# A nanobody interface on a BrnT family toxin

A helix-borne phenylalanine, with other aromatic and aliphatic side chains on the neighbouring strands, marks the site studied here on a bacterial BrnT family toxin. The binder is a nanobody, numbered sequentially along its chain, as is the target. All structures and outcomes reflect a computed view of the interface, and none is a laboratory measurement.

Target sequence: MTPLQLRFVDNAFKHGVTEDEIWEVFLNRNLSCVIVLYRKSGAEKIYNALGASEAGRYLVIGFVKETERTYRVIHANDMKDFERKRFKKLRHKK

Starting nanobody: QVQLVESGGGLVQAGGSLRLSCAASGSIAGAVLMGWYRQAPGKQRELVAAIFLGTLTDYADSVKGRFTLSRDNAKNTVYLQMNSLKPEDTAVYYCNVPTRRDYWGQGTQVTVSS

In silico complex, binder last:
């Protein structure tokens, strides 16, 4: 029996975001994480998790469903200015 | 201390409903991804449903349309609403939070009588 898993492809790390930082966003200890649909390509949907690392680094983590039990992290980047503004709006709501 | 606590199990007649809760505490309290599993006597543990926060949900075919995941962000608690229960839903239900270490609760028993 396989638990739910995140699988990281090599490309996810090319922009200097570490695996630890990605896990910190998904642990969501500051309760700021928001998930949005980023893109739909045919039947595949790419989602972004917008959140912050423990050190306060604002990150965008792209992921897709790979199997019933596995989600694949495909990109991780620092938020661009427009993403930071959107993120603050979404956090501020409620 | 990291804890996952399942609750809400019990005995119910076929066609009935139960609502399970998974309360997370410690470093995993806000975790984005949570899964519900179940294990019937003599069977392997199987994935029932998974949720990313309150927006992305995924269900096993056997429960789709009958079970609904939801999340109460204020309480850091995920709920599994189980409707139209059948005897084959009888199992111990576990919640799981994937991290570098998998965290599992101790389970809550659901028994559906015919």
């Amino acid at each position: 029996m396989t638990p739910l898993q995140l699988r990281f492809v090599d490309n996810a790390f090319k922009h200097g975001v570490t695996e630890d930082e990605i896990w910190e966003v998904f642990l969501n200890r500051n309760l700021s994480c928001v998930i949005v649909l980023y893109r739909k390509s045919g039947a595949e949907k790419i989602y972004n998790a917008l959140g912050a690392s423990e050190a306060g680094r604002y990150l965008v983590i792209g992921f897709v469903k790979e199997t019933e039990r596995t989600y694949r992290v495909i990109h991780a980047n620092d938020m661009k200015d427009f993403e930071r503004k959107r993120f603050k709006k979404l956090r501020h709501k409620k | 201390q990291v804890q996952l606590v399942e609750s809400g199990g019990g005995l119910v007649q076929a066609g009935g409903s139960l609502r399970l809760s998974c309360a997370a505490s410690g470093s995993i309290a806000g975790a984005v991804l949570m899964g519900w599993y179940r294990q019937a006597p003599g069977k392997q543990r199987e994935l029932v449903a998974a949720i990313f926060l309150g927006t992305l949900t995924d269900y096993a075919d056997s429960v789709k349309g009958r079970f609904t995941l939801s999340r109460d962000n204020a309480k850091n608690t995920v709920y599994l609403q189980m409707n139209s229960l059948k005897p084959e839903d009888t199992a111990v239900y576990y919640c799981n939070v994937p991290t570098r270490r998998d965290y599992w609760g101790q389970g809550t028993q659901v028994t559906v009588s015919s």

At the outset, the binder's CDR1 makes backbone hydrogen bonds to target Phe26, Leu27 and Asn28, while CDR2 covers the hydrophobic patch beside them. The framework and CDR3 meet the target's N-terminus, and binder Asp58 and Arg100 form salt bridges. Each design modifies the best design so far and is compared with it.

## The aromatic patch and its acidic neighbour

The first design changes phenylalanine 52 to glutamate in CDR2 and threonine 99 to isoleucine in CDR3, and predicted affinity falls sharply. Phe52 lies against target Phe26, Phe63 and Tyr71, whereas Thr99 only grazes Trp23 and Leu27. The variant has no reliable placement on the target. A carboxylate among aromatic rings is the likelier cause, though the two effects cannot be separated.

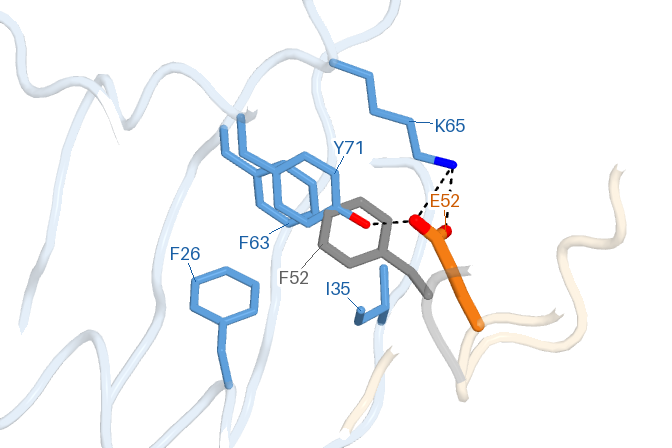
Phenylalanine 52 (old side chain, gray) to glutamate (new, orange), with target Phe26, Phe63 and Tyr71 among the residues in blue. Dashes in these pictures mark polar contacts in a single prediction; only those that persist from model to model count as bonds in the text.

Changing leucine 33 to glycine in CDR1 and phenylalanine 52 to tyrosine makes for a much worse predicted binder. No dependable complex emerges. Glycine removes the side chain that rests on target Leu4, and tyrosine brings a hydroxyl to the aromatic patch. Either could be responsible.

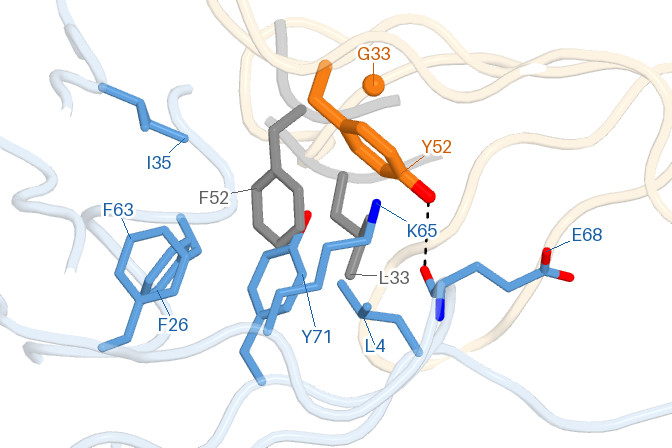
Leucine 33 to glycine and phenylalanine 52 to tyrosine, with target Leu4, Phe26, Phe63 and Tyr71.

Arginine 100 to glutamate, in CDR3, is notable because it impairs predicted binding. The arginine forms salt bridges with target Glu19 and Asp20 and leans on Trp23. Glutamate keeps the Trp23 contact but sits near both acids, so in this pose attraction presumably becomes repulsion.

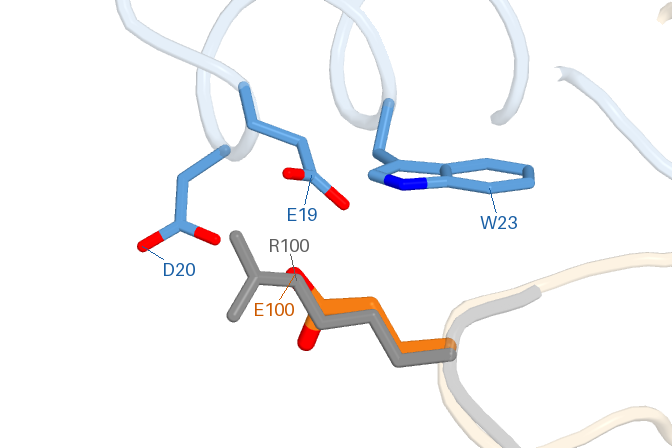
Arginine 100 to glutamate, with target Glu19, Asp20 and Trp23.

## CDR1 and CDR2 beside the helix

With alanine 31 to glutamate and leucine 53 to aspartate, the modelled grip on the target loosens greatly. Ala31 in CDR1 bonds through its backbone to target Leu27, and Leu53 in CDR2 covers Cys33, Val34 and Ile35. The variant's position is uncertain. Aspartate seems poorly suited to that nonpolar surface, but the glutamate may contribute too.

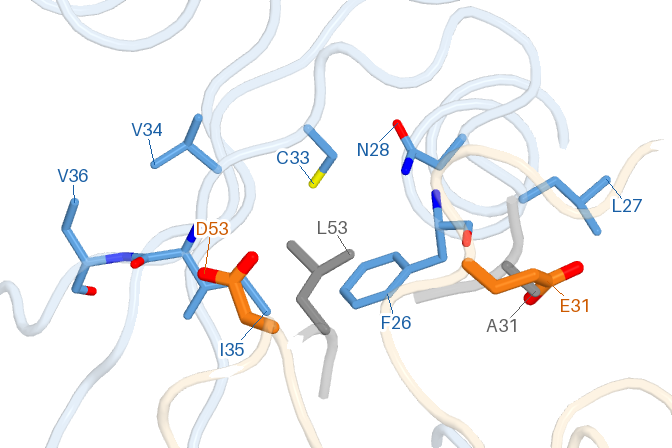
Alanine 31 to glutamate and leucine 53 to aspartate, laid onto the earlier pose, with target Leu27, Cys33, Val34 and Ile35.

Once valine 32 to threonine is made in CDR1, the predicted interaction is roughly preserved. Threonine, similar in shape, keeps the backbone bond to target Phe26 and the packing against Phe26, Asn28 and Cys33. It gives up Ile35 while its hydroxyl adds a bond to the Phe26 backbone, apparently an even exchange. The starting nanobody remains the best design so far.

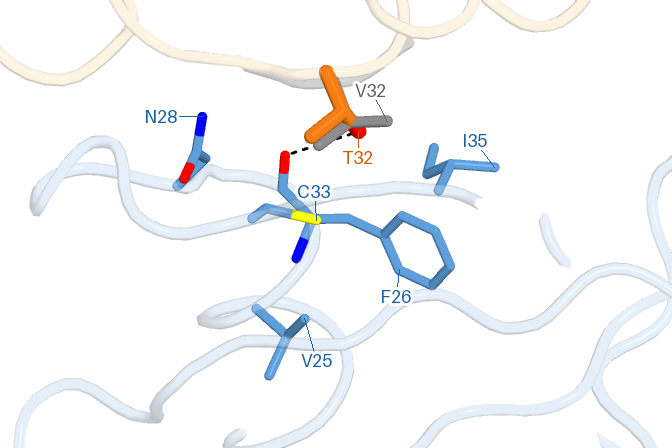
Valine 32 to threonine, with target Phe26, Asn28, Cys33 and Ile35.

## CDR3 and the surroundings of target Leu4

For proline 98 to valine in CDR3, the computed verdict on binding is favorable. Both residues rest on target Leu4, and the differences lie elsewhere. Binder Val32 gains contact with Leu27 and Leu53 with Phe26, while the backbone hydrogen bonds of Gly30, Ala31 and Val32 disappear. Removing the rigid proline may let the binder settle into better hydrophobic packing. Val98 is carried forward.

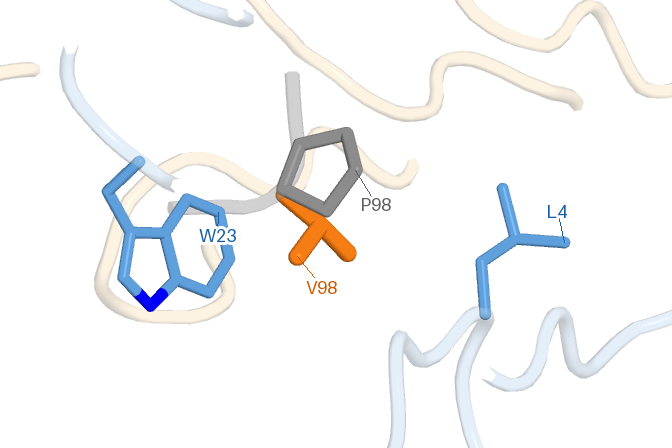
Proline 98 to valine, with target Leu4 and Trp23.

After glycine 30 to phenylalanine in CDR1 and leucine 56 to valine in CDR2, predicted affinity is diminished. Where glycine hardly meets the target, the new ring reaches Leu27 and Arg29. The shorter valine keeps target Tyr47 and Tyr71 but loses Phe63. That lost packing may matter, as may the loss of glycine's flexibility.

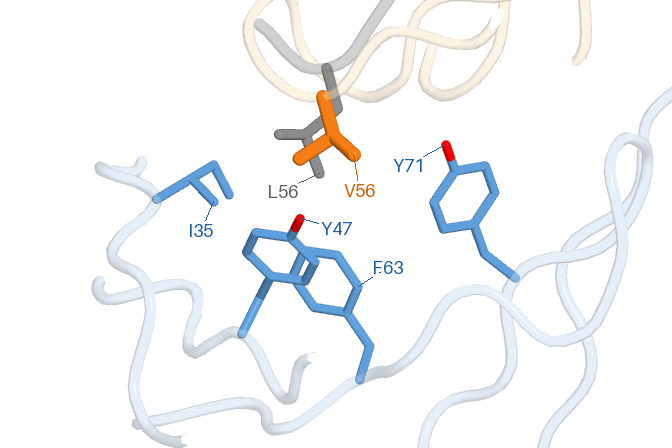
Leucine 56 to valine, with target Tyr47, Phe63 and Tyr71.

Arginine 100 to glutamate, now alongside Val98, makes for a better predicted binder. Here the arginine touches target Trp23 and pairs with Asp20 alone. Glutamate instead lies against Leu27, with no close approach to the acids. Binder Tyr37 gains a hydrogen bond to target Glu68, and Asp58 also meets Glu68 despite their like charges. The reversal from the earlier result suggests that the cost of this charge depends on where the loop places it. Glu100 is kept.

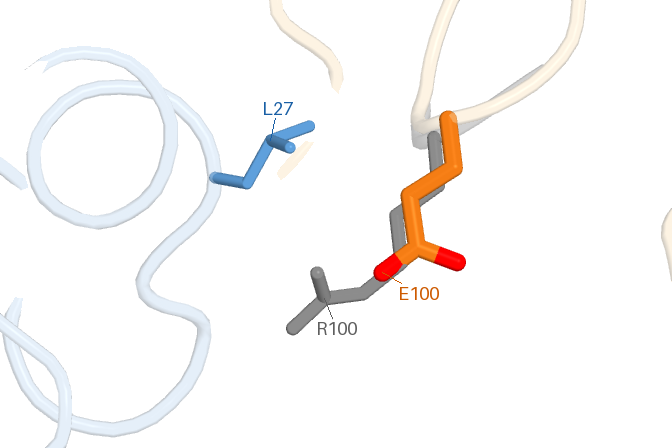
Arginine 100 to glutamate, with the old binder laid onto the new pose beside target Leu27.

Valine 32 to phenylalanine deserves attention because it severely impairs predicted binding. Valine fits among target Leu4, Phe26 and Leu27, whereas the ring keeps Leu4 and reaches Tyr71 in a shifted pose. Some contacts form, but binder Tyr37 and Arg45 leave target Met1, and Leu33 leaves Arg69. The ring is probably too large for the original arrangement.

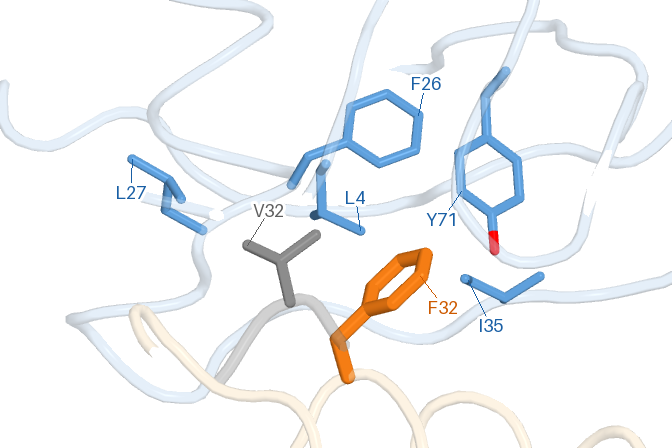
Valine 32 to phenylalanine, with target Leu4, Phe26, Leu27 and Tyr71.

## The strand surface and the Arg69 loop

The modelled grip of the design combining leucine 53 to phenylalanine with asparagine 96 to arginine loosens markedly. Leu53 sits against target Phe26, Cys33 and Ile35, and Asn96 in CDR3 hydrogen-bonds to Arg69. No trustworthy pose is found. The ring may crowd the patch, the arginine may repel Arg69, or both.

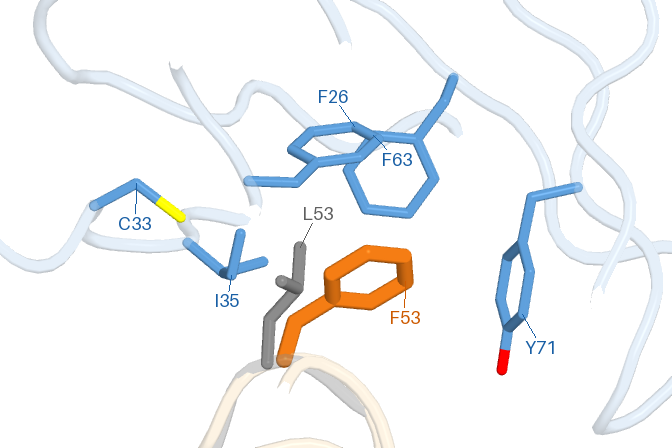
Leucine 53 to phenylalanine, laid onto the earlier pose, with target Phe26, Cys33 and Ile35.

Once leucine 53 to phenylalanine is paired with threonine 99 to valine, the predicted interaction is badly undermined. Again the binder cannot be placed with confidence. Thr99 only brushes target Leu27 and Arg29, so suspicion falls on the ring common to both designs, although it is never tested alone.

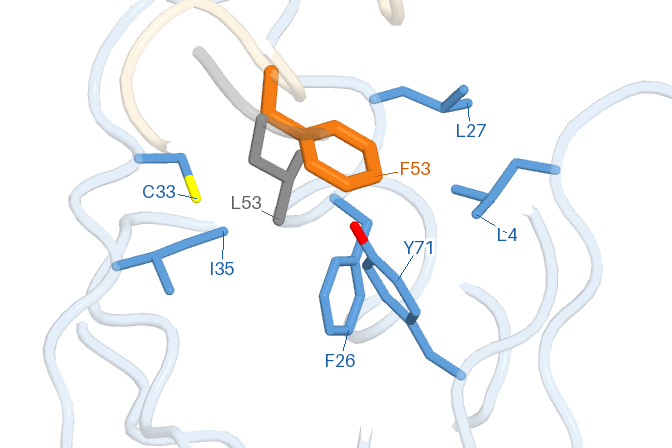
Leucine 53 to phenylalanine, with target Phe26, Cys33 and Ile35.

## The CDR loops from Leu4 to Lys65

For valine 32 to threonine together with valine 98 to tyrosine, the computed verdict is favorable. Thr32 keeps target Leu4 and trades packing on Phe26 and Leu27 for a hydrogen bond to the Phe26 backbone. Tyr98, like valine, rests on Leu4. Binder Gly30 regains its bond to Asn28, Ala50 meets Glu68 and Phe52 reaches Ile35, while Glu100 leaves Leu27. Threonine alone made little difference earlier, but in another background, so neither substitution can take sole credit. Both are carried forward.

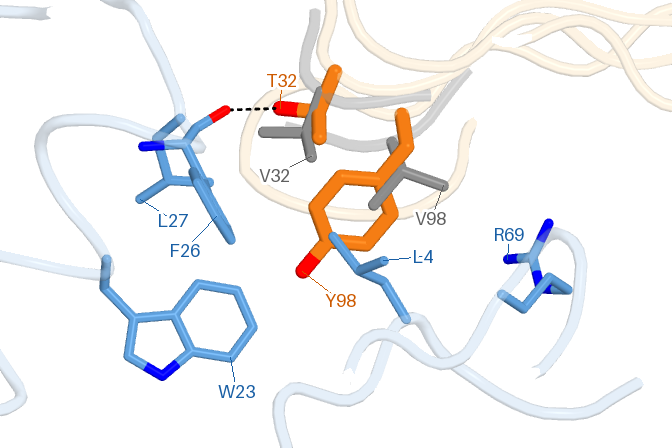
Valine 32 to threonine and valine 98 to tyrosine, with target Leu4, Trp23, Phe26 and Leu27.

With leucine 53 to proline, predicted affinity drops steeply. Leucine now spans target Phe26, Asn28, Cys33 and Ile35, and its replacement leaves no convincing complex. Proline has less reach and constrains the backbone, either of which could disrupt the fit of CDR2.

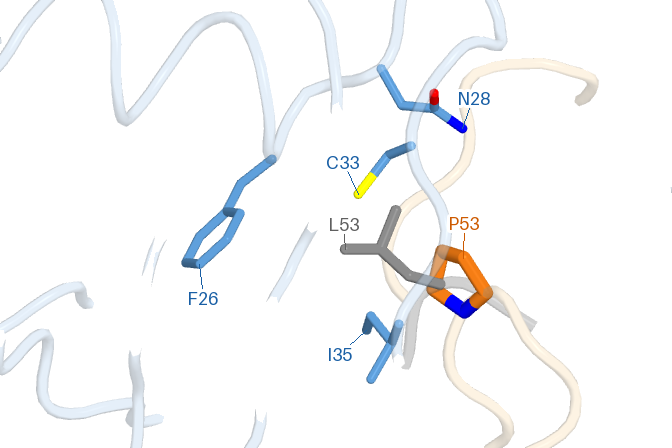
Leucine 53 to proline, laid onto the earlier pose, with target Phe26, Asn28, Cys33 and Ile35.

Tyrosine 98 to arginine makes for a far worse predicted binder, with no well-defined pose. Proline, valine and tyrosine all pack on target Leu4 from this position. A positive charge probably suits that nonpolar contact poorly, especially with target Arg69 nearby.

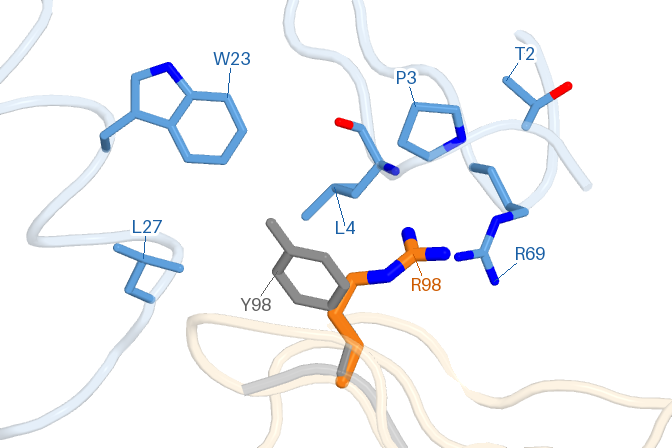
Tyrosine 98 to arginine, laid onto the earlier pose, with target Pro3, Leu4 and Arg69.

Threonine 57 to asparagine, in CDR2, is of interest because it scarcely moves predicted binding. Threonine makes only glancing contact with target Lys65. The variant gains a backbone hydrogen bond to that lysine, while binder Leu53 loses target Cys33. The side chain at 57 appears peripheral, and the substitution is not retained.

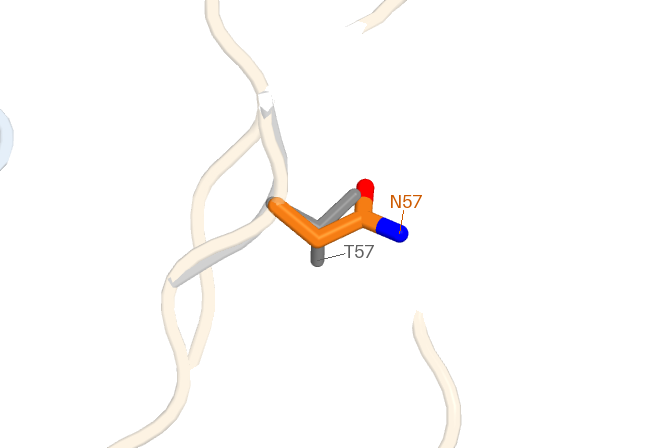
Threonine 57 to asparagine, with no target residue close enough to be drawn.

Changing leucine 53 to tryptophan greatly loosens the modelled grip. Leucine's fit against target Phe26, Asn28, Cys33 and Ile35 gives way to an uncertain pose. Tryptophan is hydrophobic but much bulkier, which suggests that shape matters here as well as nonpolar character.

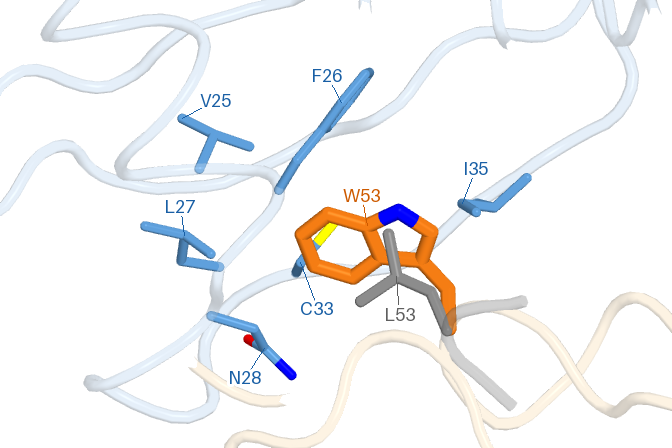
Leucine 53 to tryptophan, laid onto the earlier pose, with target Phe26, Asn28, Cys33 and Ile35.

Once threonine 32 to tyrosine and asparagine 96 to leucine are made, the predicted interaction is severely weakened, and no credible placement remains. Thr32 touches target Leu4 and bonds to the Phe26 backbone, in a space where tyrosine may be too large. Leucine cannot reproduce the side-chain hydrogen bond from Asn96 to target Arg69. The blame cannot be divided.

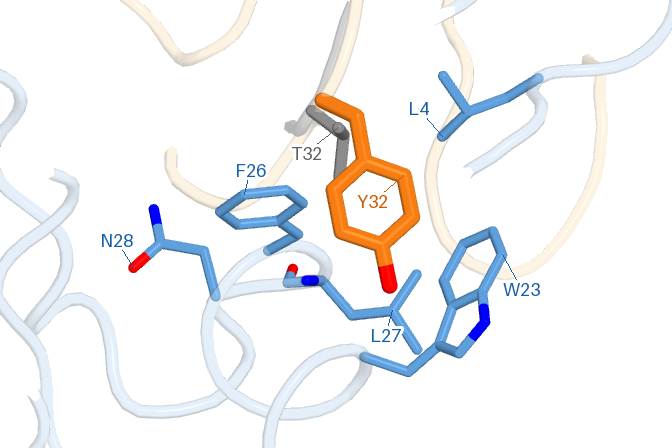
Threonine 32 to tyrosine, laid onto the earlier pose, with target Leu4, Phe26 and Leu27.

## The interface as a whole

The best design overall differs from the start by valine 32 to threonine, proline 98 to tyrosine and arginine 100 to glutamate. It is predicted to bind far better, and its interface is modelled with confidence.

Final nanobody: QVQLVESGGGLVQAGGSLRLSCAASGSIAGATLMGWYRQAPGKQRELVAAIFLGTLTDYADSVKGRFTLSRDNAKNTVYLQMNSLKPEDTAVYYCNVYTERDYWGQGTQVTVSS

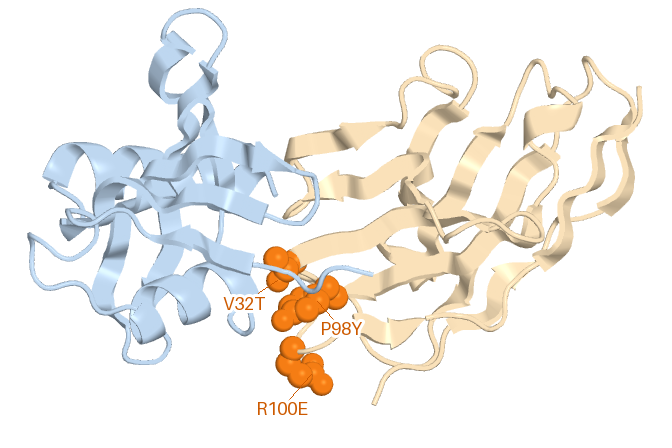
The final complex, with the target pale blue, the binder pale orange and the side chains that differ from the start as orange spheres.

The predictions favor a binder that covers the patch around target Phe26, Ile35 and Phe63 with Phe52, Leu53 and Leu56. The evidence is firmest for leucine at 53, where proline and tryptophan each fare badly alone; substitutions at 52 and 56 are tested only in pairs. Around target Leu4, the predictions favor a compact threonine or valine at 32 and an uncharged packing residue at 98, with tyrosine in the best combination.

Binder Leu33, Tyr37, Arg45 and Trp104 complete the contact with the target's N-terminus. At the polar rim, Asp58 pairs with target Lys65, while Tyr37, Asn96 and Asp102 engage Arg69. Glutamate at 100 is favored only in the setting where it stays clear of target Glu19 and Asp20. The changes to avoid are rings at 32 or 53, arginine at 98 and, more tentatively, acids on the hydrophobic patch or loss of the hydrogen bond from 96.